# Designing a minibinder against a DUF5659 domain-containing protein

How does a binder grip a surface where a small nonpolar patch lies among many charged side chains? Nonpolar groups favor being covered, whereas charged groups give up water at a cost and need suitable partners in return. This is the problem posed by our target, a DUF5659 domain-containing protein from the Patescibacteria group. All structures and effects on binding here are a computer model's estimates, and none has been measured.

Target sequence: MKKDKYEKTTNLNLATFLYANEQPIVGINEVSKGQKEFTFINSERLEELIATYKFPELDDENLLVDVHKYEYSRRYLLDRINE

Starting binder, a helical protein of 94 residues: SREKREIKRELLVVVRRIAELLRDAPEAARDEFERIQRRVERVARGPASKAEVERIMDALHRFYQRHAPAISKEARELAKELYRALMRLARLLN

This is the structural model for those sequences.
């Protein structure tokens, strides 16, 4: 498959936001010493979430995430990074 | 491809509209966006690499971080739309 089917980020906070919004993650790989890269399956929803995260508006409901879901997602990704 | 041409047309429309909305913005914001506009127009009018498009996306994100409070809501919304269009274009490139 072409790489344009995937979106990648080294930003843990963005990756946590995406994972908490139930986006499929397909890999976590080291891209340089001590830096991990998260790979997601691209979709129209994923693109919207990334843009919303990077261009936030104060009352954008698309930025709302259940705090427990976000905390779980962050712990999950941190555990995967430390494997 | 038809999808690529349609995205490029969208890029030109949106980037020029943002420039119009920034007419009354601080000089720093206008100058920074002018550089982004030239780069967007270049990739919309000719061949471009994925890396080149991604660098424009990064520049647009930094522009937003620096200047969002000083520009109109419509300009902010269009900046998000421009980012999404660039992301779609990057997906079609190598």
């Amino acid at each position: 498959m072409k790489k344009d089917k995937y979106e990648k980020t080294t930003n843990l906070n963005l990756a946590t936001f995406l994972y908490a919004n139930e986006q499929p993650i397909v890999g976590i790989n080291e891209v340089s010493k001590g830096q991990k890269e998260f790979t997601f399956i691209n979709s129209e929803r994923l693109e919207e979430l990334i843009a919303t995260y990077k261009f936030p508006e104060l009352d954008d409901e698309n930025l709302l995430v259940d705090v427990h879901k976000y905390e779980y997602s962050r712990r999950y990704l941190l555990d995967r990074i430390n494997e | 491809s038809r999808e690529k041409r349609e995205i490029k047309r969208e890029l030109l429309v949106v980037v020029r509209r943002i420039a119009e909305l920034l007419r009354d913005a601080p000089e720093a914001a206008r100058d920074e966006f002018e550089r982004i506009q030239r780069r967007v127009e270049r990739v919309a009018r000719g061949p471009a690499s994925k890396a080149e498009v991604e660098r424009i996306m990064d520049a647009l994100h930094r522009f937003y971080q620096r200047h969002a409070p000083a520009i109109s809501k419509e300009a902010r919304e269009l900046a998000k739309e421009l980012y999404r269009a660039l992301m779609r274009l990057a997906r079609l490139l190598n």

Helices 3 and 4 of the binder form the starting interface. Its Leu60, Tyr64, Ala79, Lys80 and Tyr83 surround the target's Phe55, while its Arg76, Lys80 and Arg91 form salt bridges with the target's Glu57, Asp60 and Glu47, respectively. Each trial makes its swaps in the binder and is compared with the best design so far.

## Trial 1: positions 60 and 88

Swapping leucine 60 to tyrosine and arginine 88 to isoleucine is predicted to weaken binding greatly. Leu60, in helix 3, rests against the target's Phe55, and Arg88, in helix 4, only grazes its Glu47. The variant cannot be placed reliably on the target, so its contacts are unknown. Tyrosine may crowd the phenyl ring, or the lost positive charge may matter. Both swaps are dropped.

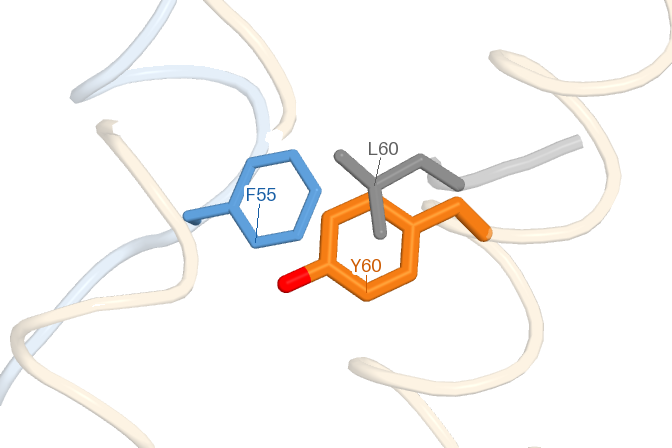
Leucine 60 to tyrosine beside the target's Phe55, with the old side chain gray, the new one orange and target residues blue. Only one of the repeated predictions is pictured each time, with dashes for its possible hydrogen bonds; the text goes by what most predictions agree on, which may be fewer bonds.

## Trial 2: position 84

Changing arginine 84 to asparagine is predicted to weaken binding sharply. Arg84, in helix 4, lies against the target's Ala51, and the variant has no dependable bound structure. A short polar amide probably covers alanine's methyl group less well than arginine's long carbon chain does. Arg84 stays.

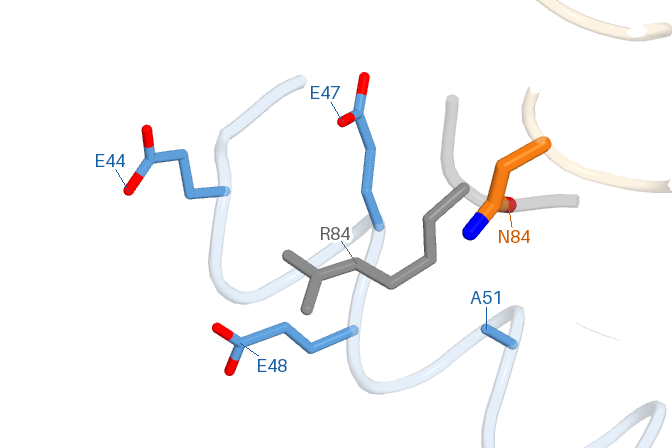
Arginine 84 to asparagine, with the target's Glu44, Glu47, Glu48 and Ala51.

## Trial 3: position 73

The swap of lysine 73 to arginine is predicted to strengthen binding. Lys73, in helix 4, has no lasting contact with the target, whereas arginine lies along the target's Glu57 and forms salt bridges with both Glu57 and Asp59. The charge is unchanged, so the gain probably comes from geometry: the broad guanidinium group can engage neighboring carboxylates together. This variant becomes the best design so far.

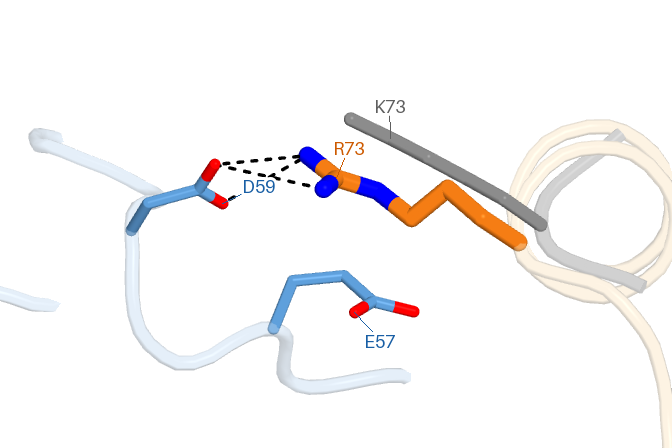
Lysine 73 to arginine, with the target's Glu57 and Asp59.

## Trial 4: position 92

Replacing leucine 92 with tyrosine is predicted to strengthen binding. Leu92, near the end of helix 4, makes no persistent target contact. Tyrosine reaches the target's Lys3, and the binder's Arg91 now touches that lysine too. An aromatic ring suits lysine's long carbon chain, and it plausibly extends the interface onto the target's N-terminal loop. Tyr92 is carried forward with Arg73.

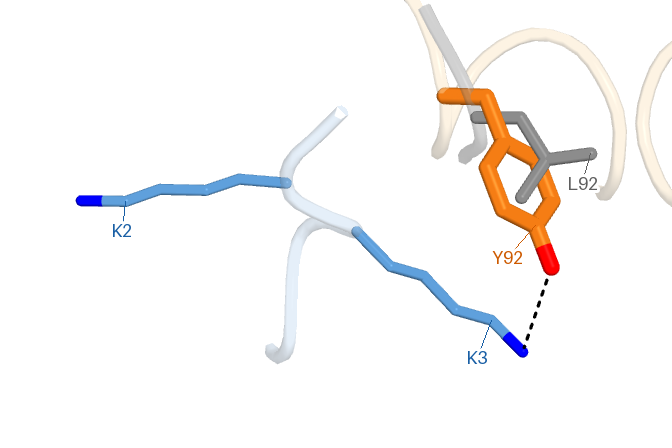
Leucine 92 to tyrosine, with the target's Lys2 and Lys3.

## Trial 5: position 70

With alanine 70 changed to leucine, predicted binding is about the same. Neither side chain at this helix 3 position keeps contact with the target, so the extra nonpolar surface apparently has nothing there to cover. Ala70 stays.

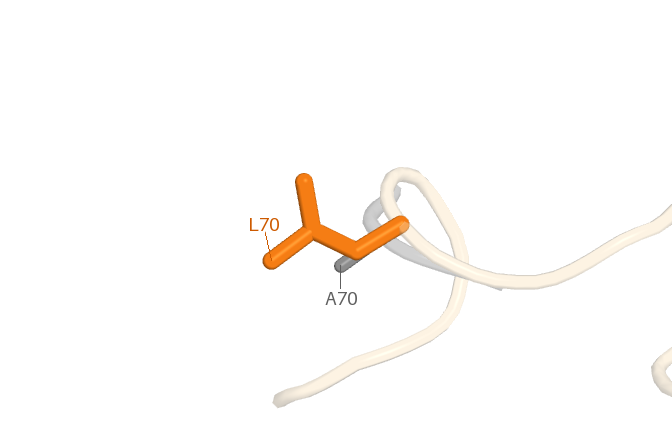
Alanine 70 to leucine, with no target residue near enough to draw.

## Trial 6: positions 84 and 91

Together, arginine 84 to histidine and arginine 91 to glutamate are predicted to weaken binding severely. In the best design so far, Arg84 touches the target's Ala51, pairs with Glu48 and hydrogen-bonds to the Glu44 backbone. Arg91, also in helix 4, pairs with the target's Glu47, bonds to the Asp4 backbone and touches Asn42 and the like-charged Lys3.

The variant's placement is too uncertain to give contacts. Histidine may cover the target's Ala51 poorly, and glutamate may be repelled by its Glu47, but the effects cannot be separated. Neither swap is kept.

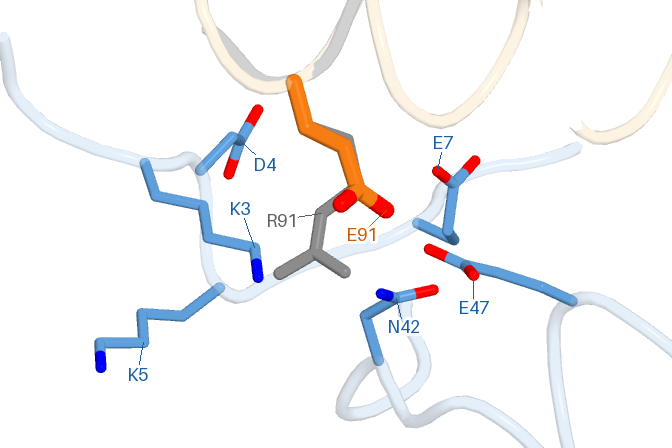
Arginine 91 to glutamate, laid onto the earlier design's pose, with target residues including Lys3, Asp4, Glu7 and Glu47.

## Trial 7: positions 83 and 92

Tyrosine 83 to glutamate, combined with tyrosine 92 to phenylalanine, is predicted to weaken binding greatly. Tyr83, in helix 4, covers the target's Ala51, Lys54 and Phe55, while Tyr92 meets its Lys3. No trustworthy complex emerges for the variant. Putting a carboxylate on the nonpolar patch seems a likelier cause than removing a hydroxyl at the edge, though neither swap is tested alone. Both are discarded.

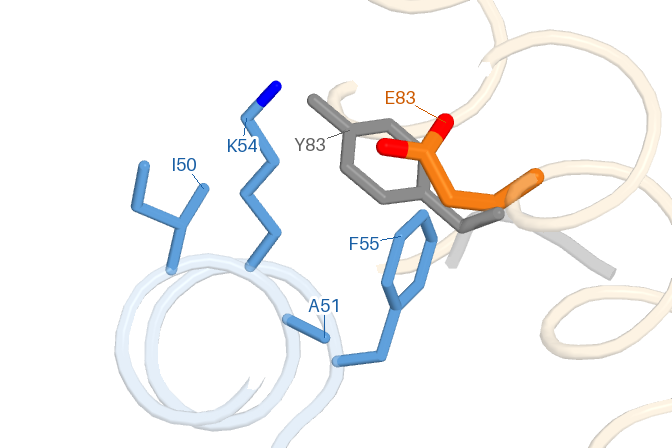
Tyrosine 83 to glutamate, with the target's Ile50, Ala51, Lys54 and Phe55.

## Trial 8: position 80

A large weakening of binding is predicted for lysine 80 to tryptophan. Lys80, in helix 4, lies across the target's Ala51, Thr52 and Phe55, hydrogen-bonds to Thr52 and forms salt bridges with Glu48 and Asp60. Tryptophan keeps the hydrogen bond and much of the nonpolar contact, but it meets Glu48 without a balancing charge and loses the salt bridges.

The binder's Arg73 also lets go of the target's Glu57, and Arg84 loses its pairing with the target's Glu48. The site seems to need lysine's combination of a slim carbon chain and a positive tip. Lys80 stays.

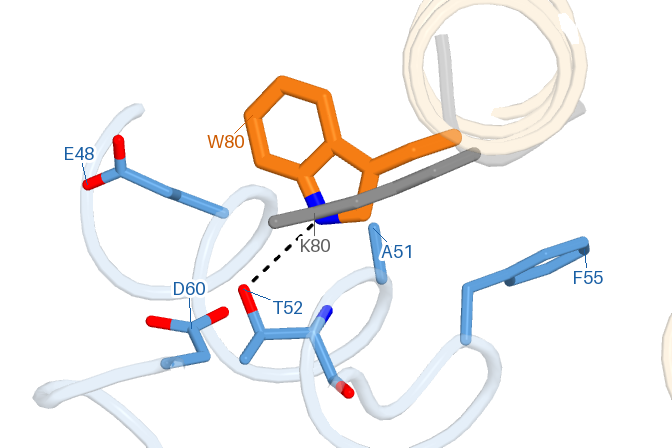
Lysine 80 to tryptophan, with the target's Glu48, Ala51, Thr52, Phe55 and Asp60.

## Trial 9: position 64

Swapping tyrosine 64 to valine leaves predicted binding essentially unchanged. Tyr64, in helix 3, touches the target's Phe55 and Pro56 and hydrogen-bonds to Glu57 and the Pro56 backbone. Valine keeps only the Phe55 contact, and the binder's Arg76 no longer lies along the target's Glu57. The lost hydrogen bonds may be worth little because water can replace them. With no gain, Tyr64 stays.

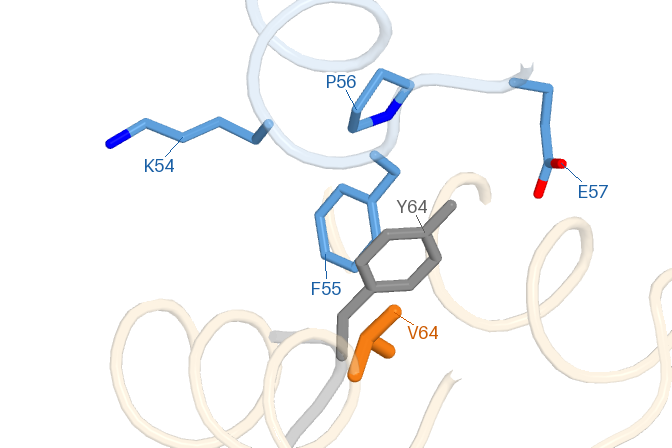
Tyrosine 64 to valine, with the target's Lys54, Phe55, Pro56 and Glu57.

## Trial 10: positions 84 and 91

Arginine 84 to leucine, together with arginine 91 to alanine, is predicted to strengthen binding. Leu84 gives up arginine's polar bonds to the target's Glu44 and Glu48 and sits against Glu47 and Ala51. Ala91 loses the salt bridge to the target's Glu47 and the contact with Asn42, but still touches Lys3 and keeps a backbone-to-backbone hydrogen bond with Asp4.

Leucine may supply nonpolar cover that asparagine and histidine lack, and alanine may relieve repulsion from the target's Lys3. Neither can take the credit alone, but the pair shows that a design can shed salt bridges and still be predicted to improve. Both swaps join the best design so far.

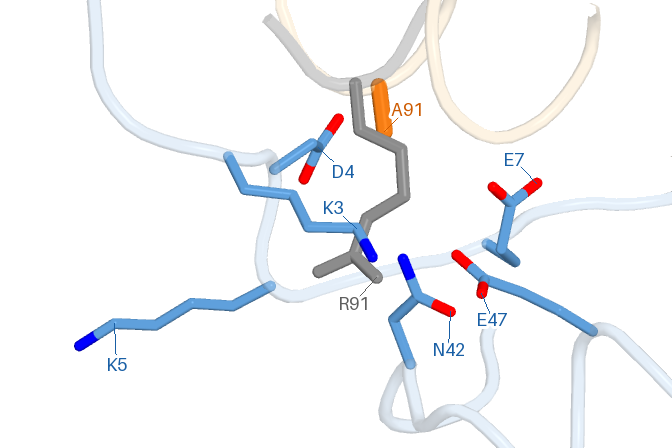
Arginine 91 to alanine, with target residues including Lys3, Asp4, Asn42 and Glu47.

## Trial 11: position 57

Changing methionine 57 to phenylalanine is predicted to weaken binding. Neither residue at this helix 3 position stays in touch with the target, although the binder's His61 gains a contact with the target's Phe55. The contacts do not explain the loss; the rigid ring may disturb the binder's own packing. Met57 stays.

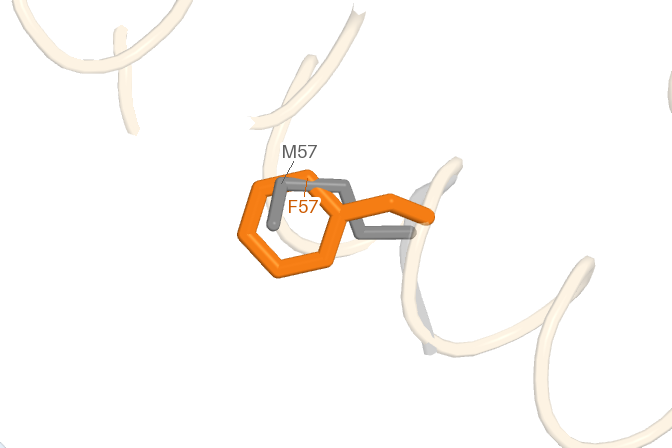
Methionine 57 to phenylalanine, with no target residue close enough to show.

## Trial 12: position 4

Lysine 4 to valine makes no appreciable difference to predicted binding. This helix 1 position has no regular target contact before or after, which probably explains why its charge matters little. The swap is not kept.

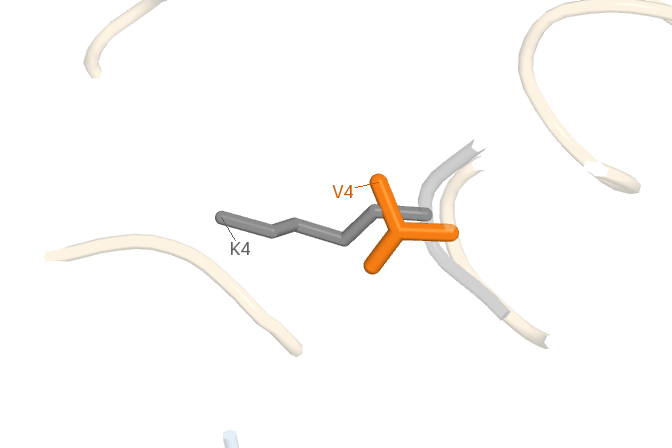
Lysine 4 to valine, with no target residue within drawing range.

## Trial 13: position 76

Binding is predicted to weaken when arginine 76 changes to methionine. Arg76, in helix 4, lies along the target's Glu57 and forms a salt bridge with it, while methionine holds no target contact. The binder's Leu60 also leaves the target's Phe55, and Arg73 loses its close fit against the target's Glu57 and its pairing with Asp59. Arg76 thus appears to steady neighboring contacts as well as its own, and it stays.

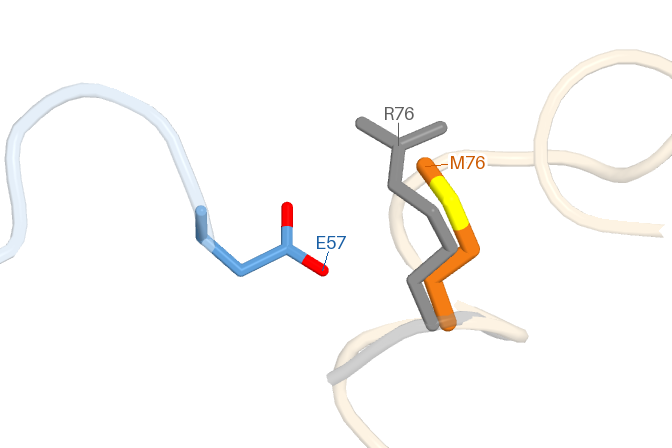
Arginine 76 to methionine, with the target's Glu57.

## Trial 14: position 13

For valine 13 to glutamate, predicted binding holds about level. Both side chains at this helix 1 position remain clear of the target, so the new charge is presumably too remote to feel its acidic surface. Val13 stays.

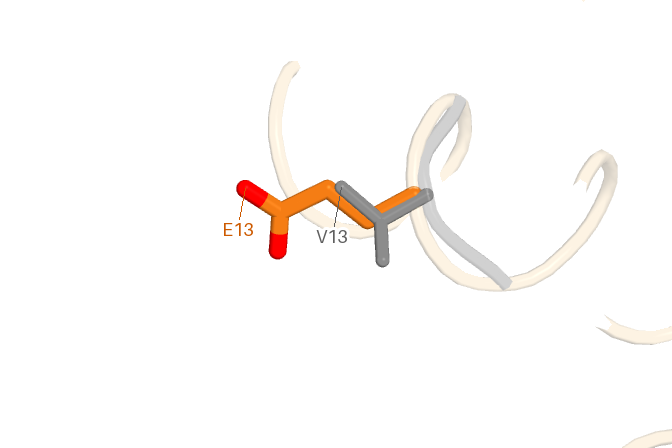
Valine 13 to glutamate, with no target residue near enough to appear.

## Trial 15: position 83

Swapping tyrosine 83 to phenylalanine is predicted to leave binding much as it is. Phenylalanine covers the target's Ala51, Lys54 and Phe55 just as tyrosine does. The ring therefore seems to do the work without the hydroxyl, which fits the large predicted loss in the variant carrying glutamate here. Tyr83 is retained.

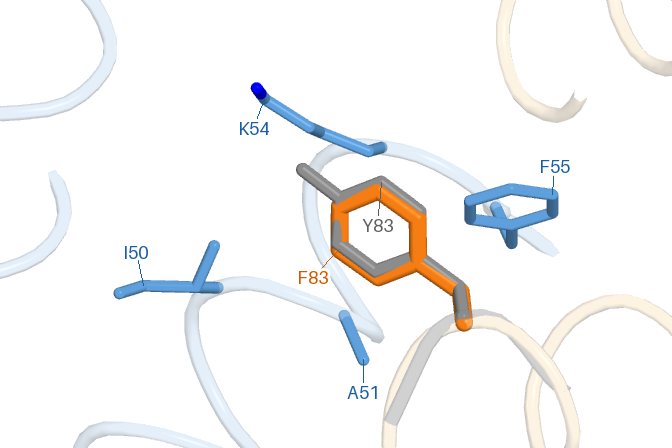
Tyrosine 83 to phenylalanine, with the target's Ile50, Ala51, Lys54 and Phe55.

## Trial 16: position 64

Tyrosine 64 to valine, now in the design carrying Leu84 and Ala91, again leaves predicted binding about the same. Valine keeps the target's Phe55 but loses its Pro56 and Glu57, and the binder's Arg76 again lies less closely against that glutamate. A modest nonpolar contact seems sufficient in both backgrounds. Tyr64 stays.

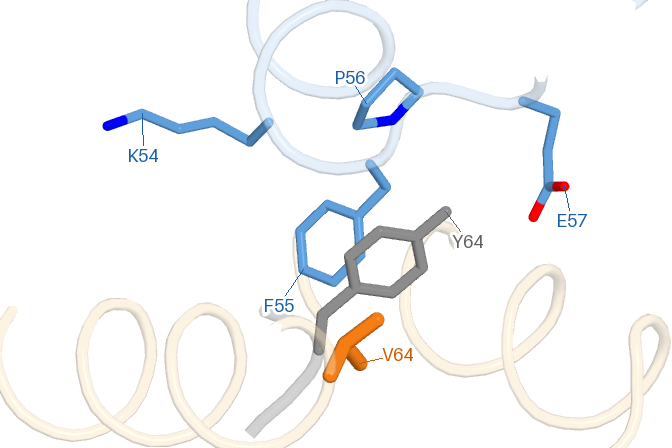
Tyrosine 64 to valine, beside the target's Lys54, Phe55, Pro56 and Glu57.

## Trial 17: positions 36 and 57

Combining isoleucine 36 to valine with methionine 57 to phenylalanine is predicted to weaken binding greatly. Neither position, in helices 2 and 3 respectively, holds a target contact before or after, but the binder's Tyr64 loses its hydrogen bond to the target's Glu57. That hardly explains the result, since valine 64 does without this bond. The predicted loss exceeds that for Phe57 alone, suggesting that Val36 adds to it, perhaps through the binder's internal packing. Both swaps are dropped.

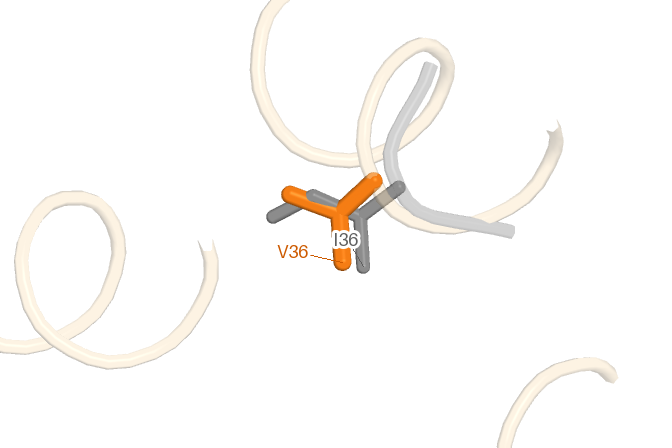
Isoleucine 36 to valine, with no target residue close enough to draw.

## Trial 18: position 91

The swap of alanine 91 to aspartate is predicted to weaken binding. Aspartate keeps the contact with the target's Lys3 and the backbone bond to Asp4, and adds a hydrogen bond to Asn42. However, its carboxylate sits close to the target's Glu7 and Glu47. Repulsion probably outweighs the new bond, in keeping with the earlier variant carrying glutamate here. Ala91 stays.

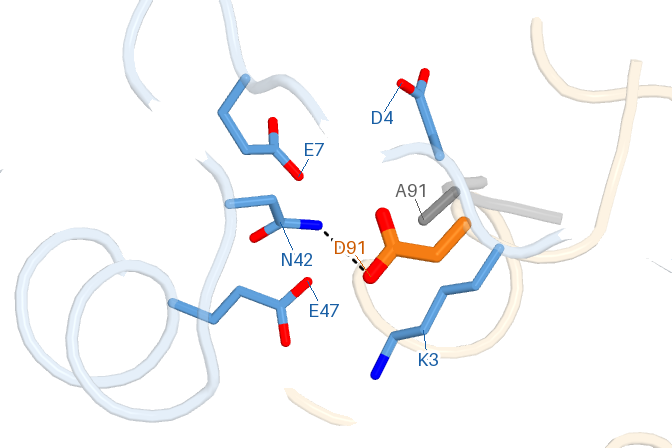
Alanine 91 to aspartate, with the target's Lys3, Asp4, Glu7, Asn42 and Glu47.

## The resulting design

The best design overall comes from trial 10 and carries lysine 73 to arginine, arginine 84 to leucine, arginine 91 to alanine and leucine 92 to tyrosine. It is predicted to bind far more strongly than the starting design, and its interface is modelled with confidence.

Final sequence: SREKREIKRELLVVVRRIAELLRDAPEAARDEFERIQRRVERVARGPASKAEVERIMDALHRFYQRHAPAISREARELAKELYLALMRLAAYLN

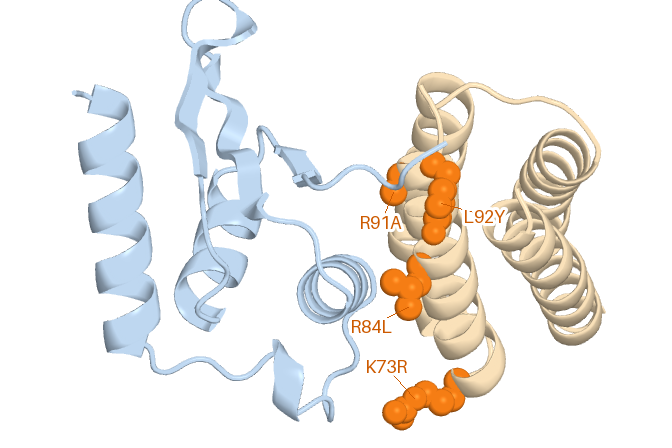
The whole final complex, with the target pale blue, the binder pale orange and side chains that differ from the start as orange spheres.

## What this target wants from a binder

The predictions favor nonpolar cover over the target's Ala51 and Phe55. On the binder, that means an aromatic ring at 83, with or without a hydroxyl, and leucine at 84, tested only alongside Ala91. Leu60 and Ala79 also line this patch, and position 64 accepts tyrosine or valine.

Around the patch, they favor long, positive side chains: binder Arg73 and Arg76 for the target's Glu57 and Asp59, and Lys80 for its Asp60. Binder Arg88 pairs with the target's Glu47 in the final model. At the target's N-terminal loop, they favor a small neutral residue at binder position 91 and tyrosine at 92, reaching the target's Lys2 and Lys3.

The predictions argue against uncharged replacements at binder positions 76 and 80, short polar groups at 84, and acids at 91 and probably 83. They also disfavor phenylalanine at 57, especially with valine at 36, even though neither touches the target.